# Substitutions in a minibinder against a Pyricularia hydrophobin

The target is a hydrophobin from Pyricularia.

Target sequence: MRSFYFALLLAPTAVLSVEININPGTGELCCDQGTPDSSESCKGLGLNSYCCSQARNDNRGGCDPPRIEIFNVGRTVTSFVQGGTCKRTDSQKNVYNAFIGCAK

Starting binder sequence: QRERRRRERERRRRRRENMEMLDRMYKLVRKLMQAIQNPEDGLSDKELEEFEQEFQKLVQELPDDPDYKDDLEEIKNIFQQLVELLKKKKAA

The predicted pose of the binder on its target:
């Protein structure tokens, strides 16, 4: 009688992680260094595309140190890609489903 | 001249207070993230209730300032998502 060998793939057991959805917005926001945008919506406006949070970058330099680790560059976000998302993971394995902001 | 300086000082004070409150709110968010990721170090129901009370206190104390309205709404959104996630993990 053949016992069915479970092909127990040595894929690591998924560690439980935090995954957070960030709403899109505009303004002086904390973003990353850049993200691809296949829609080219920002390029069509003569702008670059960045992965952004709504953590505000005000006169006090609110992105350094960042409130959300990954979003450490202040940018003037004038629009965002409708339906565009970007996924970022911090050093603590928290996952952020953020938005694609258009800025210089 | 003197009235302009007084209004400027008041604006700076309000800005500092808002920044301090937002920083405390983000500190609570980071604590919740840590608790979710470390199930062995998870919060008791009482500790979670205390976190929720502290967050609501900060929301109530933050002045209605349009410069920070979007920040407040987003951090409330993040905090709510984390509380819901923690409650689901505790029920599992």
């Amino acid at each position: 009688m053949r016992s069915f060998y479970f092909a127990l793939l040595l894929a690591p057991t998924a560690v439980l992680s935090v995954e957070i959805n960030i709403n899109p917005g505009t303004g002086e926001l904390c973003c990353d260094q850049g993200t691809p945008d296949s829609s080219e919506s920002c390029k069509g406006l003569g702008l670059n595309s960045y992965c952004c949070s709504q953590a505000r970058n005000d006169n006090r330099g609110g992105c350094d140190p960042p409130r959300i680790e990954i979003f450490n560059v202040g940018r003037t976000v004038t629009s965002f890609v409708q339906g565009g998302t970007c996924k970022r993971t911090d050093s603590q394995k928290n996952v952020y489903n953020a938005f694609i902001g258009c800025a210089k | 001249q003197r009235e302009r300086r007084r209004r400027e000082r008041e604006r700076r004070r309000r800005r500092r207070e808002n920044m301090e409150m937002l920083d405390r709110m983000y500190k609570l968010v980071r604590k919740l993230m840590q608790a979710i990721q470390n199930p062995e170090d998870g919060l008791s129901d009482k500790e979670l209730e205390e976190f929720e009370q502290e967050f609501q206190k900060l929301v109530q104390e933050l002045p209605d300032d349009p410069d920070y309205k979007d920040d407040l709404e987003e951090i409330k959104n993040i905090f709510q998502q984390l509380v819901e996630l923690l409650k689901k993990k505790k029920a599992a």

The structures and binding outcomes described here all come from prediction, and none has been measured.

1. Does N77->W reduce the binder's predicted affinity for the target? No, affinity seems steady. N77, in the binder's third helix, hydrogen-bonds to the backbone of target N21, and tryptophan makes the same bond. Its large ring finds no further partner, while binder M19 loses touch with target R60. The substitution is not kept.

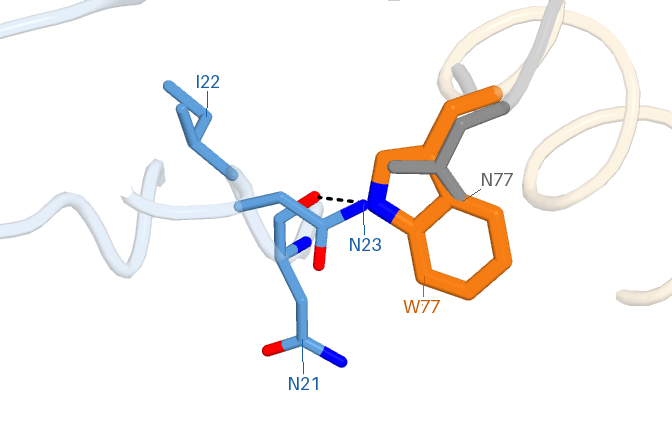
N77->W is shown beside target N21, I22 and N23, with the old side chain in gray, the new one in orange and the target's residues in blue. Dashes in these pictures mark polar contacts in a single prediction; the discussion ignores those that don't recur across predictions.

2. Is the binder predicted to be worse after E74->F than the best design so far? No, it binds better in the model. The glutamate, in the third helix, rests against target Q54 alone, whereas phenylalanine also reaches I22, A55 and I68. An aromatic ring probably suits this largely nonpolar patch better than a charged group does, enough to outweigh the loss of binder N77's hydrogen bond. F74 is carried forward.

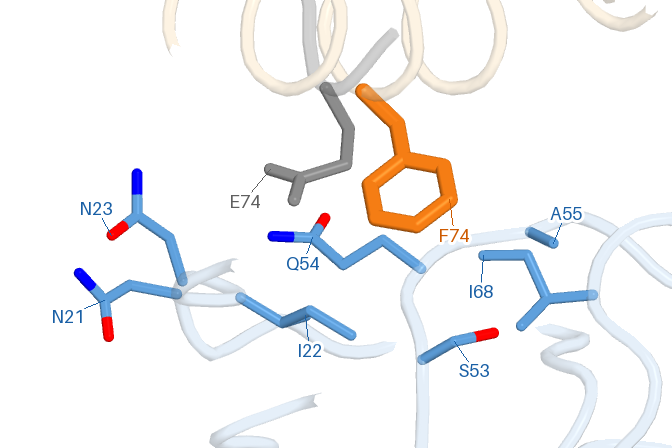
E74->F is shown with target I22, Q54, A55 and I68 among the surrounding residues.

3. How do I36->A and P39->K together affect the binder? It probably matches the best design so far. In the first helix, I36 lies against target V18, and the shorter alanine only grazes L16 and V18. In the following loop, lysine reaches target V15 where proline had no lasting partner, and binder L85 settles against V18. Gains and losses may cancel, and neither substitution is kept.

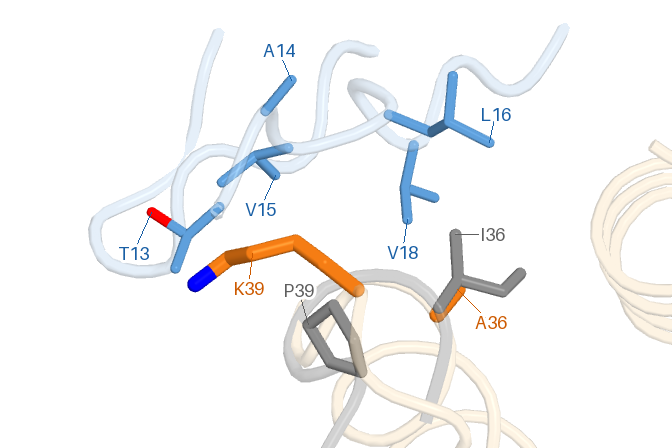
I36->A and P39->K are shown near target V15, L16 and V18.

4. In which direction does M33->I shift predicted affinity? Downward; affinity likely drops. From the first helix, methionine spans target V18, N94 and Y96, but isoleucine holds only V18. Binder Q81 also slips away from target I20. A shorter, branched side chain seems unable to reach as far as the flexible methionine, so M33 stays.

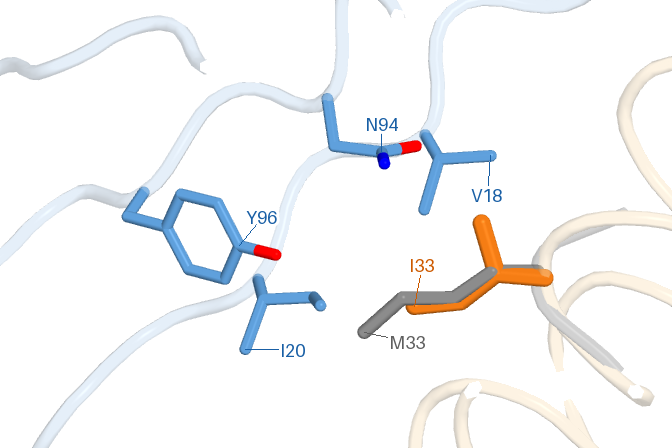
M33->I is shown with target V18, I20, N94 and Y96.

5. Does R16->K leave predicted binding unchanged? Yes, essentially unchanged. Neither side chain at this first-helix position engages the target consistently, and the positive charge is preserved. Elsewhere, binder D67 and Y68 meet target N59 and binder F74 touches S53, without an evident benefit. The substitution is set aside.

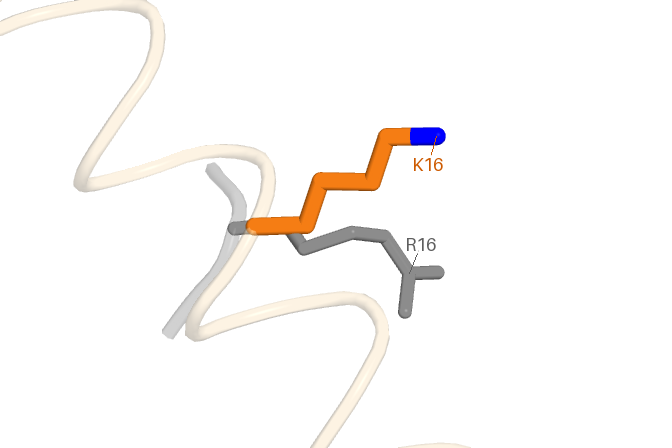
R16->K is shown with no target residue close enough to be drawn.

6. Does D70->N reduce the binder's predicted affinity? No, it seems to hold level. D70, early in the third helix, forms a salt bridge with target R56, while neutral asparagine merely brushes Q54. Binder D71 also lets go of R56, but N77 regains its bond to the target's N21 backbone and L82 meets V18. The salt bridge appears dispensable, perhaps because these contacts compensate. D70 stays for now.

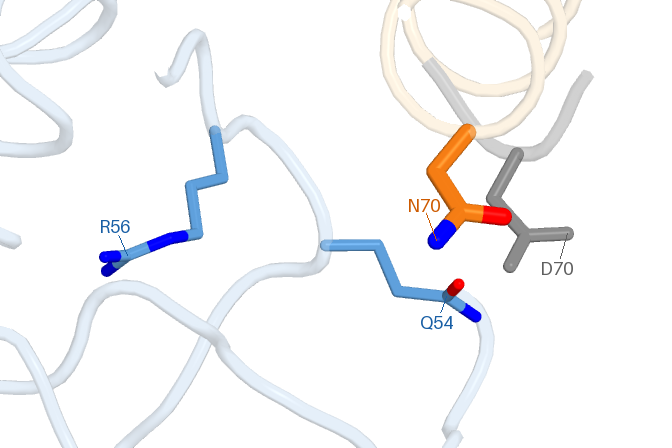
D70->N is shown with target Q54 and R56.

7. Is the binder worse after Q37->K and F74->N than the best design so far? Yes, it is predicted to bind worse. In the first helix, lysine preserves the glutamine's contact with target V18 and its hydrogen bonds to N94 and the Q92 backbone. Asparagine at 74 keeps Q54 but gives up I22, A55 and I68, although binder N77 recovers its hydrogen bond. Losing the ring is the likelier cause, but the two substitutions are not tested separately. Both are dropped.

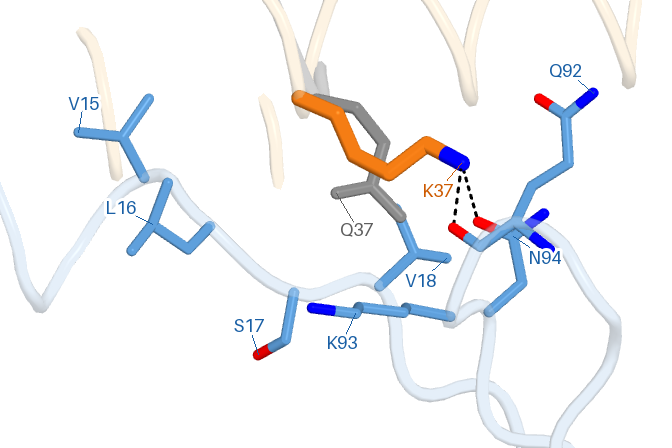
Q37->K is shown with target V18, Q92, N94 and their neighbors.

8. How does the binder fare with I78->G and Q81->R? It probably underperforms the best design so far by a wide margin. Both original residues sit in the third helix against target I20, and Q81 also touches N21 and hydrogen-bonds to its backbone. The new design cannot be placed reliably on the target, so its contacts are unknown. Glycine removes a nonpolar side chain and tends to loosen helices, while arginine adds bulk and charge. Either could be responsible, and neither is kept.

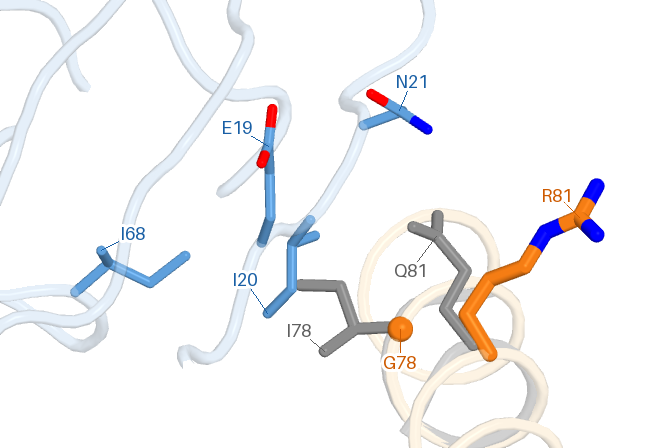
I78->G and Q81->R are shown near target E19, I20, N21 and I68, with the variant laid onto the earlier design's pose.

9. Which way does R30->Q move predicted affinity? Neither way; it is likely unchanged. Arginine and glutamine at this first-helix position both only skim target R67, so removing the charge seems to matter little. Binder D71 gains a salt bridge with that arginine and F74 reaches target S53, while Q81 loses contact with I20. R30 is retained.

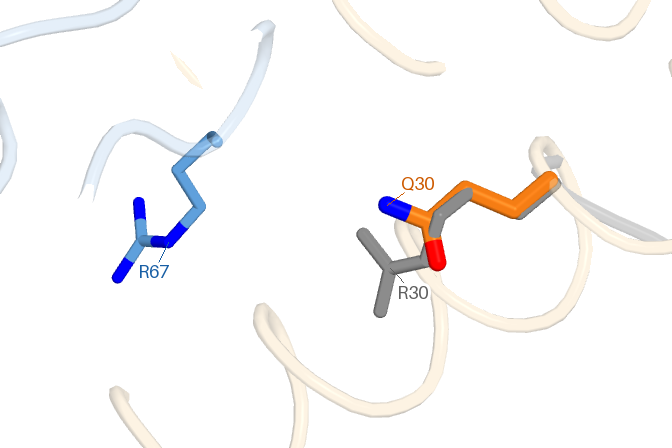
R30->Q is shown beside target R67.

10. Do M33->I and E47->Q leave predicted binding unchanged? No, it goes down. Isoleucine makes only glancing contact with target V18, I20 and N94, in place of methionine's hold on V18, N94 and Y96, and binder Q81 again loses I20. Position 47, in the second helix, has no regular target partner in either form. Since M33->I alone also lowers the prediction, it is the probable cause. Neither substitution is kept.

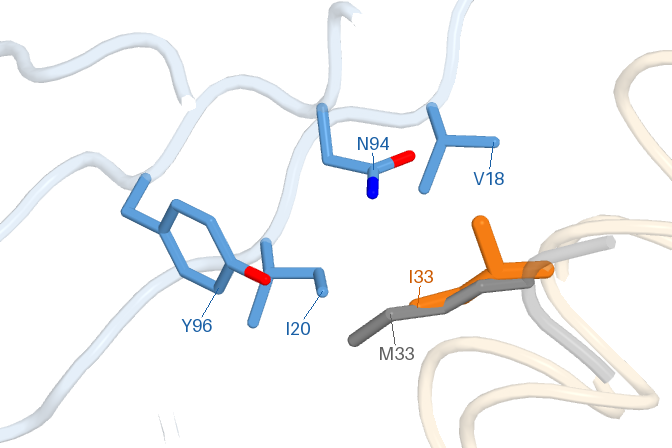
M33->I is shown among target V18, I20, N94 and Y96.

11. Does Q81->T reduce the binder's predicted affinity? Yes, affinity seems to fall sharply. Glutamine lies along target I20 and N21 and hydrogen-bonds to the N21 backbone, whereas threonine scarcely reaches I20. Binder L82 shifts from I20 to V18, and binder Y26 picks up target I68. Threonine is polar too, but is probably too short to bond to this strand of the target. Q81 stays.

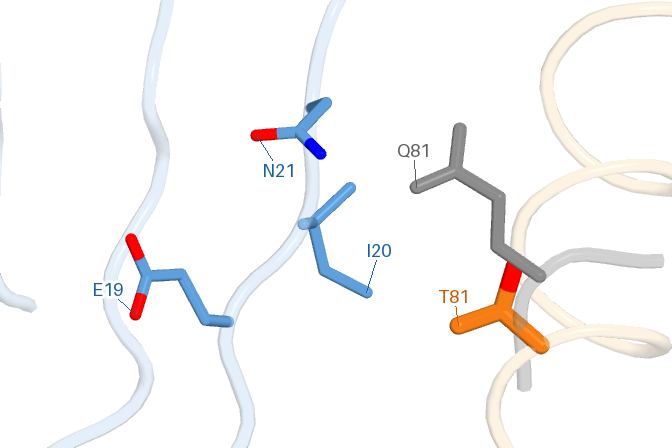
Q81->T is shown with target E19, I20 and N21.

12. Is the binder worse after Q37->W and Q81->Y than the best design so far? Yes, it is expected to bind far worse. The original glutamines hydrogen-bond to target Q92 and N94 from position 37, and to N21 from position 81. With the aromatic replacements, no dependable bound arrangement emerges. Rigid rings may fit poorly where slender polar side chains reach the backbone, though the effect of each cannot be separated. Both are discarded.

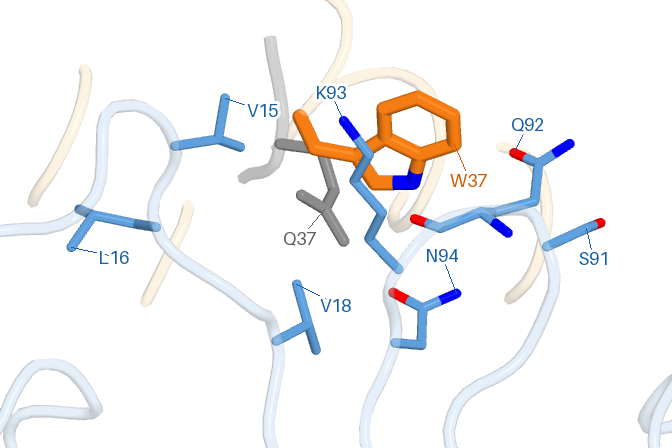
Q37->W is shown with target V18, Q92, N94 and nearby residues.

13. How does I36->L affect the binder? It probably performs on a par with the best design so far. Leucine rests against target V18 just as isoleucine does, as might be expected of a similarly sized nonpolar side chain. Binder M33 gains contact with target I20 while Q81 loses it. I36 is retained.

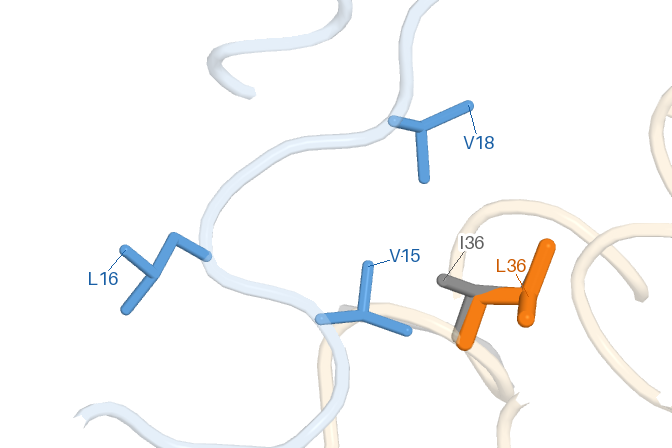
I36->L is shown near target V15, L16 and V18.

14. In which direction do D70->Q and L85->Q shift predicted affinity? Upward; affinity likely rises. Q70 trades the salt bridge for hydrogen bonds to target Q54, R56 and the T26 backbone, and also lies against R56. Farther along the third helix, L85 only brushes target S17, V18 and E19, whereas Q85 hydrogen-bonds to the E19 backbone. Binder F74 also adds target S53. Glutamine's extra length may explain why it finds partners at 70 that asparagine misses, but the gain cannot be assigned to either substitution alone. Both are carried forward.

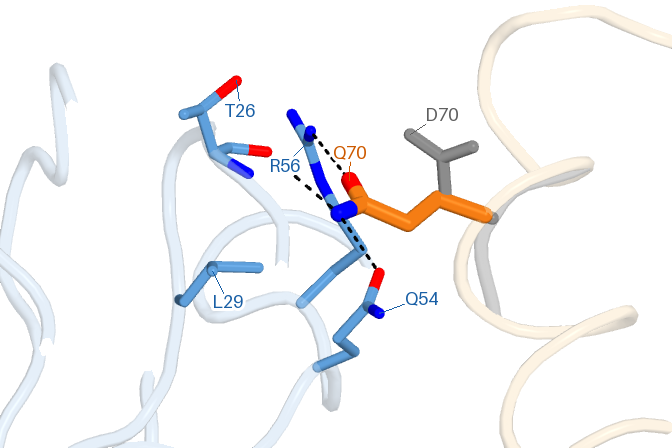
D70->Q is shown with target T26, L29, Q54 and R56.

15. Do S44->T and K89->H leave predicted binding unchanged? Yes, it stays about level. Position 44 lies in a binder loop and has no persistent target contact with either residue. Near the end of the third helix, histidine touches target L16, which lysine does not reliably do in the best design so far. This peripheral contact seems to add little, and neither substitution is kept.

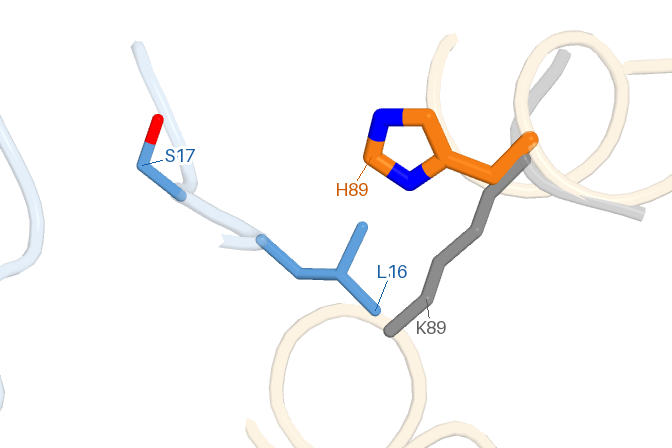
K89->H is shown beside target L16 and S17.

16. Does M33->I reduce predicted affinity now that Q70 and Q85 are present? No, affinity seems steady. Isoleucine again keeps target V18 and loses N94 and Y96, while binder Q37 gains V15. The added hydrogen bonds elsewhere may make methionine's reach less important, though the contacts do not settle why the earlier penalty disappears. M33 is retained.

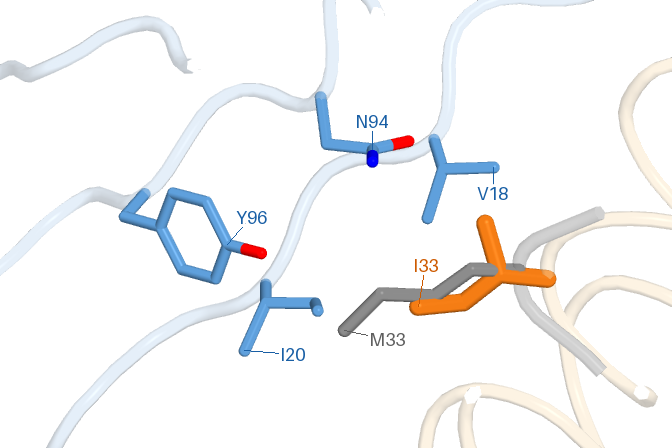
M33->I is shown next to target V18, I20, N94 and Y96.

The best design overall is design 14, which carries D70->Q, E74->F and L85->Q and is predicted to bind far better than the starting binder, with a confidently modelled interface.

Final binder sequence: QRERRRRERERRRRRRENMEMLDRMYKLVRKLMQAIQNPEDGLSDKELEEFEQEFQKLVQELPDDPDYKQDLEFIKNIFQQLVEQLKKKKAA

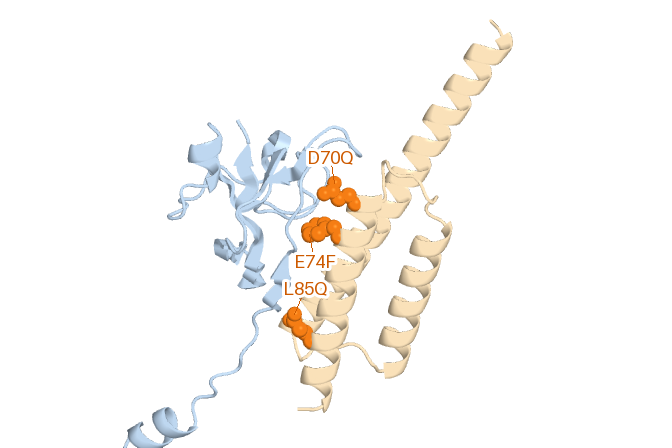
The whole final complex is shown with the target in pale blue, the binder in pale orange and the side chains that differ from the start as orange spheres.

For this target, the predictions favor a third helix that combines nonpolar contact with far-reaching polar side chains. Binder position 74 does best with phenylalanine, set against target I22, A55 and I68, while binder I78 and L82 cover target I20. Glutamine at 81 bonds to the target's N21 backbone, and every design that replaces it is predicted to be far worse. Glutamines at 70 and 85 are favored as a pair, reaching the region around target R56 and the E19 backbone.

In the first helix, the predictions favor methionine at 33 to span target V18, N94 and Y96, although isoleucine is tolerated once Q70 and Q85 are present. Isoleucine or leucine serves at 36 against V18, and glutamine at 37 supplies hydrogen bonds to Q92 and N94. Binder D23 forms salt bridges with target R60 and R67 in the final model, but its importance is untested.

The predictions argue against threonine at 81, a polar residue such as glutamate in place of F74, glycine at 78 combined with arginine at 81, and aromatic rings at 37 and 81 together. The substitutions tried at binder positions 16, 30, 44, 77 and 89 bring no predicted gain.